Side-chain changes in a minibinder directed at an ArsR-family regulator

The surface covered by the binder lay across two helical stretches of the target, an ArsR-family transcriptional regulator. It consisted of a largely hydrophobic patch bordered by basic and polar side chains.

Target sequence: MKQSHHLYKAALFRALGHPLRLAILDSLRDGEKTVTQLQDLTGGEQAGISQHLKVLRHQHLVTSRRQGTLTYYRTEDAAVYLFLDLGRQVYENQLQRQREQLDHLQSES

Starting sequence of the 84-residue minibinder: SKDEAFSEELQRLIVRGLKLVKELDSSPGVDKKIEKIVEDIEDYLKRLEESGAKVNPKKLWFLEMLLDFFKDEREERRAARAAQ

In silico complex, binder last:
Amino acid sequence: MKQSHHLYKAALFRALGHPLRLAILDSLRDGEKTVTQLQDLTGGEQAGISQHLKVLRHQHLVTSRRQGTLTYYRTEDAAVYLFLDLGRQVYENQLQRQREQLDHLQSES
Amino acid sequence: SKDEAFSEELQRLIVRGLKLVKELDSSPGVDKKIEKIVEDIEDYLKRLEESGAKVNPKKLWFLEMLLDFFKDEREERRAARAAQ
């Protein structure tokens, strides 16, 4: 029980620190996608995207379904976007404050 | 105000924690940084409770999740070293 919950949280926070995994998760926000669609949206190489999807699926962050010869990926729980959005918002607020500090110092010189 | 001061510290700790997440697999000094950030977050939460200051509850919840994550990461790394 505890190990299962920790593995999910660890996967989520580690995704925040991994640019391609984050881009994949962001690309899935508006619906399921194939590997080719994710390659087009993220700019990543197909082999790398497939490997990250395998990891994300093992971590229960994404799931897949088959339709014909295509495999479609989607997030298992859209609540992950609450985490991703809060993390991004905090980072963007810090950059804004740093820019304001620079502008203030430059205007006082 | 005390609310602004605690809110600024909350945000700095979250940003610091997210930067450390990015460094988990690449930095030789990461174990010390994990120990330090756990200490600093716990100290912050204690001071916040004692102060009665009000901060954004969603950001506070996010910091508490980061704390739990780093505590568990610390234990995973200690266990990995002990197995060597």

The binder's first and third helices covered target Phe13, Phe83, Leu86 and Val90, while acidic binder residues paired with target Arg14. All structures were computer models, and effects on binding were predicted from them rather than measured. Each design was made from, and compared with, the best so far, termed the template.

1. In L24D+M65F, the replaced Leu24 had grazed target Arg14, and Met65 had rested against target Lys9, Phe13 and Phe83. Versus the template, the design was predicted to bind worse. It could not be placed reliably on the target, so no contacts explained the loss.

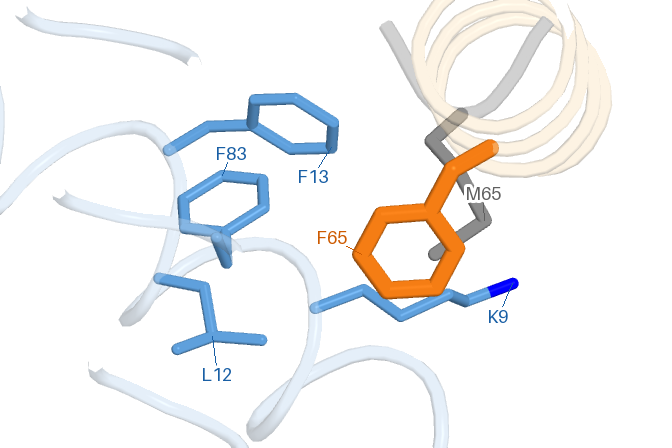
M65F is shown beside target Lys9, Phe13 and Phe83, with the old side chain gray, the new one orange and target residues blue. These views use one predicted model apiece and draw its polar contacts as dashes; the text goes by what most predictions agree on, which may be fewer bonds.

2. Q11T+L24K replaced the same leucine together with Gln11, which had touched target Val90 and hydrogen-bonded to its backbone. With these changes installed, the binder was expected to be inferior. No dependable complex emerged, but threonine may have been too short for the bond, or lysine repelled by target Arg14.

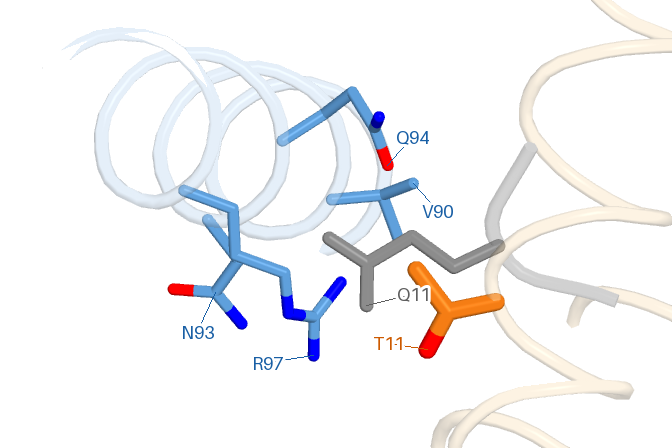
Q11T is shown with target Val90, Asn93 and Gln94.

3. V15H+K58F altered Val15, which had contacted target Val90 and Gln94, and Lys58, which had lain against target Leu86. The pair was classed as reducing predicted affinity. Its binding geometry was uncertain, and neither change could be singled out.

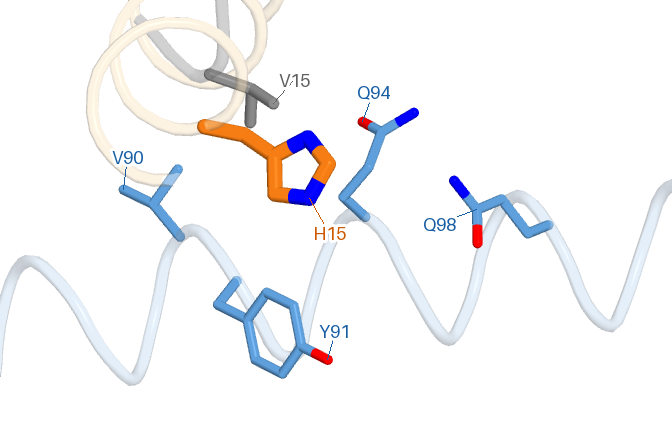
V15H is shown with target Val90, Tyr91 and Gln94.

4. I14L+V21L exchanged Ile14, which had touched target Val90, and Val21, which had scarcely reached target Phe13, Arg14 and Gly17. Against the target, this made for a better predicted binder, which became the template. Leu14 kept the Val90 contact and binder Leu18 joined it, although binder Trp61 lost target Phe83. Leu21 settled against Phe13, suggesting that closer hydrophobic packing contributed.

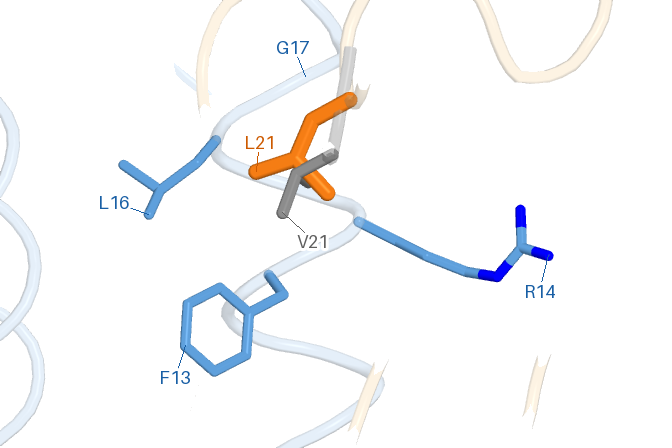
V21L is shown with target Phe13, Arg14 and Gly17.

5. K22R+F69L replaced Lys22, which had rested on target Gly17, and Phe69, which had covered target Ala10, Phe13 and Arg14. The variant showed greatly reduced binding in the prediction. No trustworthy arrangement was obtained, so loss of the broad aromatic ring remained only one possible cause.

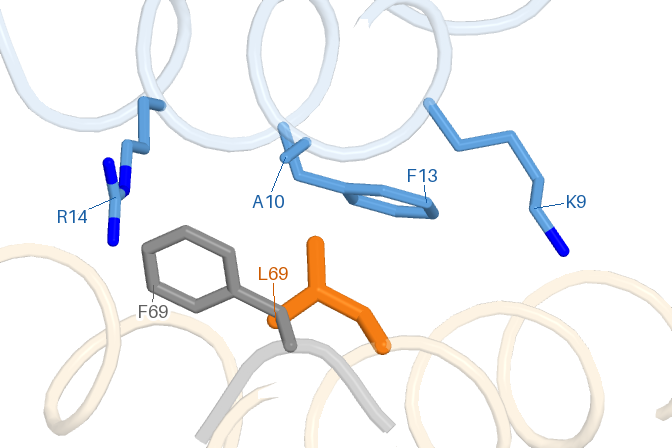
F69L is shown with target Ala10, Phe13 and Arg14.

6. E8S+L24F changed Glu8 and Leu24, which had only brushed target Arg97 and Arg14, respectively. Carrying both, the binder was expected to be weaker than the template. Ser8 made no persistent contact and Phe24 lay against Arg14, neither of which clearly explained the decline.

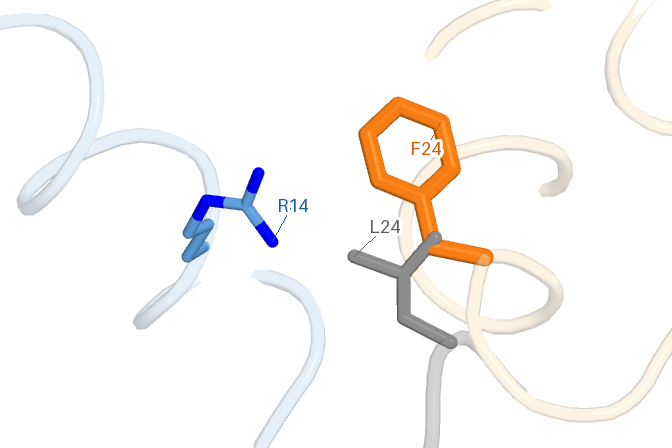
L24F is shown with target Arg14.

7. K59F replaced a lysine in marginal contact with target Asn93. Versus the template, it was predicted to bind better, and it was carried forward. Phe59 met target Leu86 and Gln89, probably burying nonpolar surface that the flexible, charged lysine had left open.

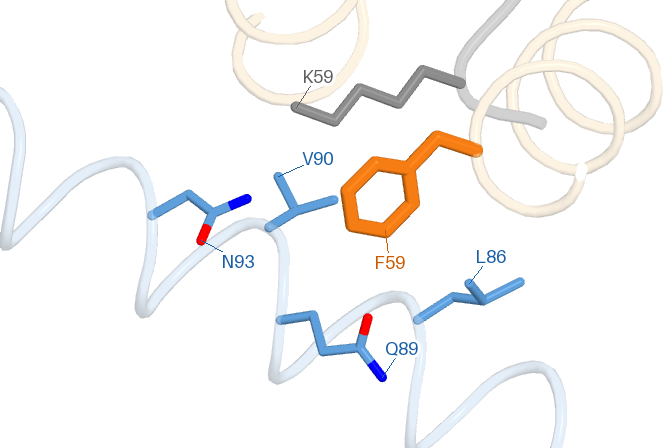
K59F is shown with target Leu86, Gln89 and Asn93.

8. L14I restored the starting residue where Leu14 had touched target Val90. With isoleucine installed, the binder was computed to be inferior. Ile14 still reached Val90, but binder Leu18 and Phe62 lost it, and binder Gln11 lost its backbone hydrogen bond. Although other contacts formed, branching close to the main chain apparently disturbed the neighbouring packing.

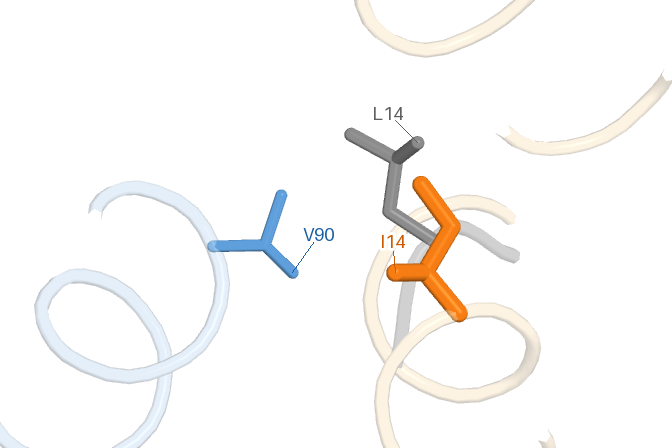
L14I is shown with target Val90.

9. Q11F+L18D removed Gln11, hydrogen-bonded to the backbone of target Val90, and Leu18, seated against target Val90 and Tyr91. The prediction classed the pair as strongly affinity-reducing. No reliable complex was modelled, but phenylalanine lacked a side-chain hydrogen-bond donor, and burying aspartate would presumably have been costly.

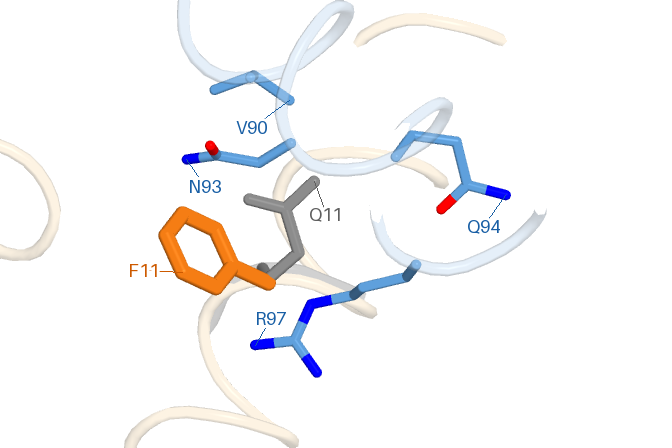
Q11F is shown with target Val90, Asn93 and Arg97.

10. R12D+F62L changed Arg12, close to the similarly charged target Arg97, and Phe62, which had spanned target Phe13, Leu16, Phe83, Leu86, Gly87 and Val90. This made for an essentially unchanged predicted binder, and the template stood. Asp12 formed a salt bridge with Arg97, whereas Leu62 retained only Phe13 and Leu86. An electrostatic gain may have offset a packing loss.

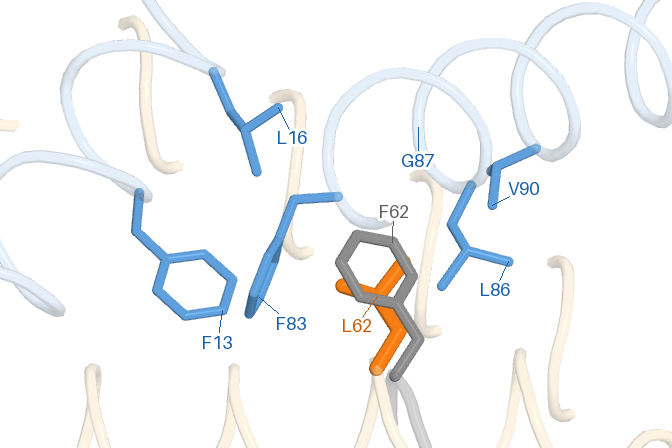
F62L is shown with target Phe13, Phe83, Leu86 and Val90.

11. K19N replaced a lysine that had no consistent contact with the target. The variant showed improved predicted binding and became the template. Asn19 hydrogen-bonded to target Tyr91, its short amide apparently well placed to meet a polar partner beside the hydrophobic patch.

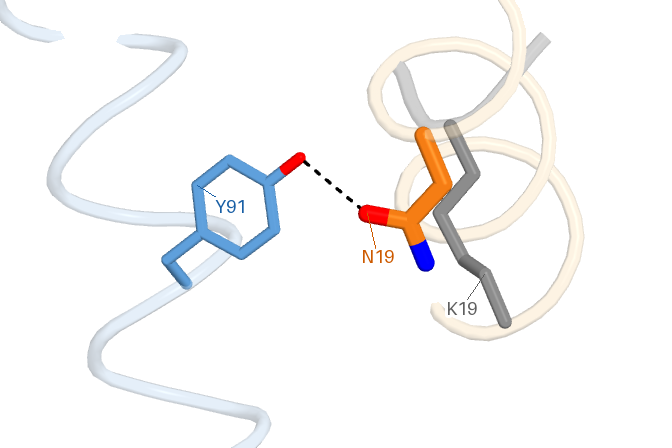
K19N is shown with target Tyr91.

12. L18V+K58E altered Leu18, which had covered target Gly87, Val90 and Tyr91, and Lys58, which had skimmed target Leu86 and Gln89. Carrying these changes, the binder was expected to be far weaker. Val18 kept only Tyr91, Glu58 grazed Leu86, and binder Trp61 lost its contact with target Phe83. Valine was plausibly too short, though the charge reversal could also have contributed.

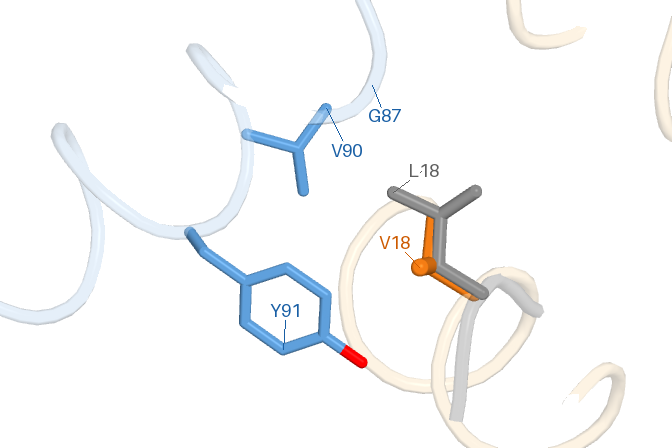
L18V is shown with target Gly87, Val90 and Tyr91.

13. M65S+L66M replaced Met65, which had touched target Lys9 and Phe13, and Leu66, also against Phe13. Versus the template, the pair was modelled to bind better, and both changes were kept. Both new residues contacted Phe13, and Ser65 hydrogen-bonded to Lys9, which lost its salt bridge with binder Asp68. The benefit may have come from the new bond, methionine's flexible fit against the ring, or both.

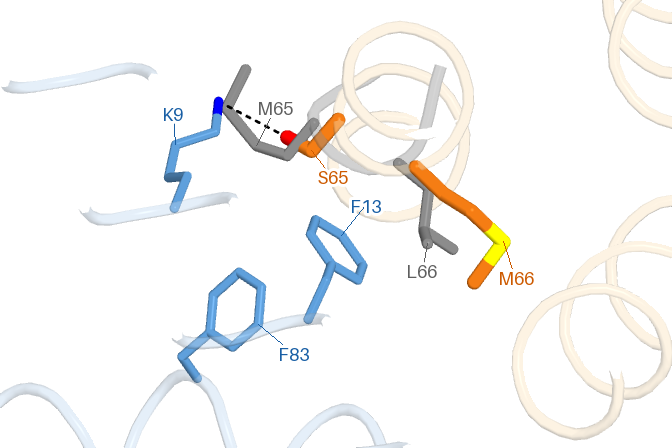
M65S+L66M is shown with target Lys9, Phe13 and Phe83.

14. L21Y replaced the leucine lying against target Phe13. With tyrosine installed, the binder was predicted to be markedly inferior. Tyr21 contacted target Phe13, Arg14 and Gly17 and hydrogen-bonded to the Arg14 backbone. However, binder Phe62 lost target Leu16, and binder Ser65 its bond to target Lys9, suggesting that the ring displaced nearby parts of the interface.

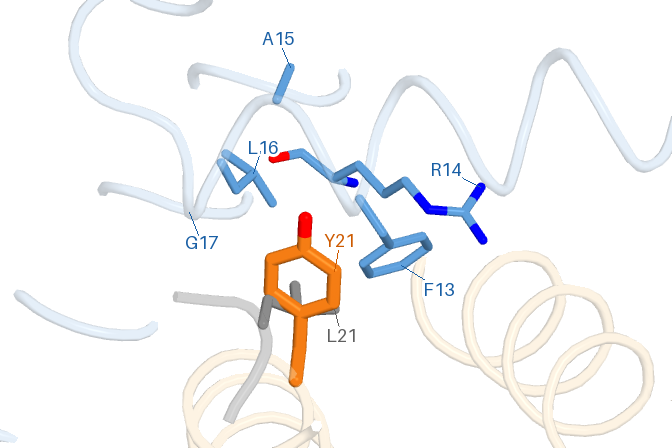
L21Y is shown with target Phe13, Arg14 and Gly17.

15. Y44K changed a tyrosine in the binder's second helix that had no lasting target contact. It was classed as about neutral for computed affinity and was not retained. Lys44 likewise stayed off the target, probably explaining the tolerance, although binder Gln11 switched its hydrogen bond from target Val90 to Asn93.

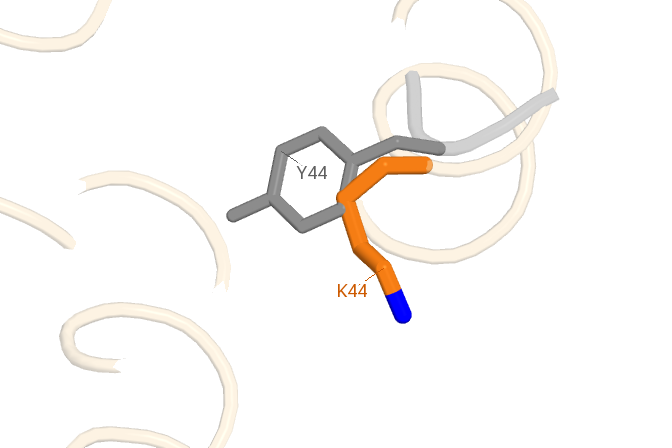
Y44K is shown, with no target residue near enough to draw.

16. F59M replaced the ring resting on target Leu86, Gln89 and Val90. Against the target, it made for a roughly equivalent predicted binder, and the template kept Phe59. Met59 contacted only Gln89, so partial cover by a hydrophobic side chain may have sufficed.

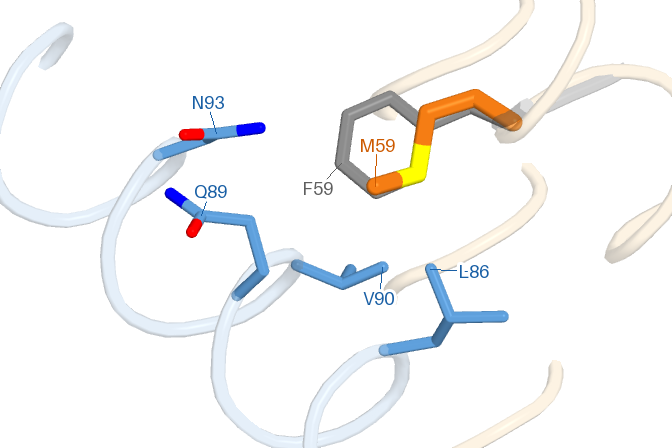
F59M is shown with target Leu86, Gln89 and Val90.

17. L14F exchanged the leucine in contact with target Val90. The variant showed sharply reduced binding in the prediction. Phe14 reached target Gly87 and Val90, but binder Leu18 and Phe62 lost Val90, and binder Gln11 lost its backbone bond. These losses matched those with isoleucine, implying that this position depended on leucine's shape.

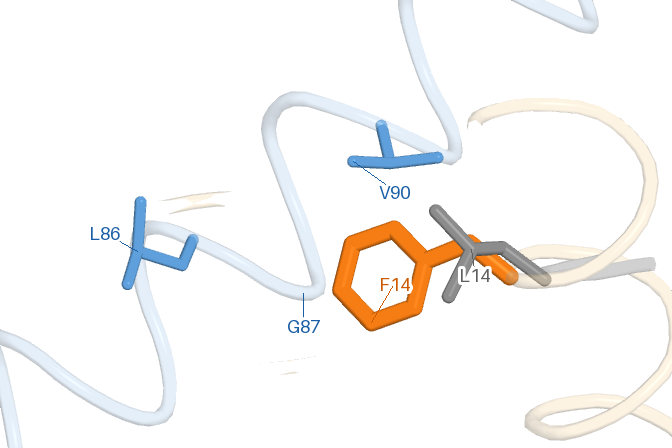
L14F is shown with target Leu86, Gly87 and Val90.

The best overall was design 13, which carried I14L+K19N+V21L+K59F+M65S+L66M. Its interface was modelled with confidence, and it was predicted to bind far better than the starting binder.

Final sequence: SKDEAFSEELQRLLVRGLNLLKELDSSPGVDKKIEKIVEDIEDYLKRLEESGAKVNPKFLWFLESMLDFFKDEREERRAARAAQ

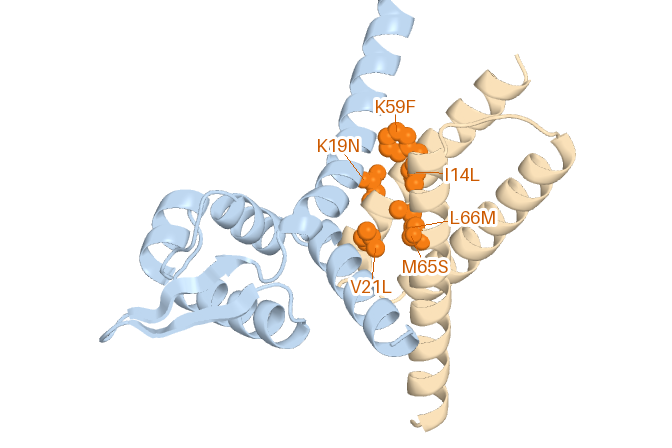
The final complex is shown with the target pale blue, the binder pale orange and side chains differing from the start as orange spheres.

Taken together, the predictions favoured closely fitted hydrophobic cover over target Phe13 and Val90. Binder Leu14 and Leu18 met Val90, binder Leu21, Met66 and Phe69 surrounded Phe13, and binder Phe62 bridged the two sites. Binder position 59 suited either phenylalanine or methionine. At the rim, the favoured binder offered polar partners: Gln11 for the backbone of target Val90, Asn19 for target Tyr91, Ser65 for target Lys9, and Glu73 and Glu76 for target Arg14.

Single changes supported the preferences at binder positions 14, 19, 21 and 59, while the rest were inferred from paired changes or contacts alone. The predictions disfavoured aromatic bulk at 14 or 21 and isoleucine at 14 and, less conclusively, a short or charged residue at 18 and removal of the ring at 69. Added contacts were no guarantee of predicted improvement, particularly when neighbouring residues lost theirs.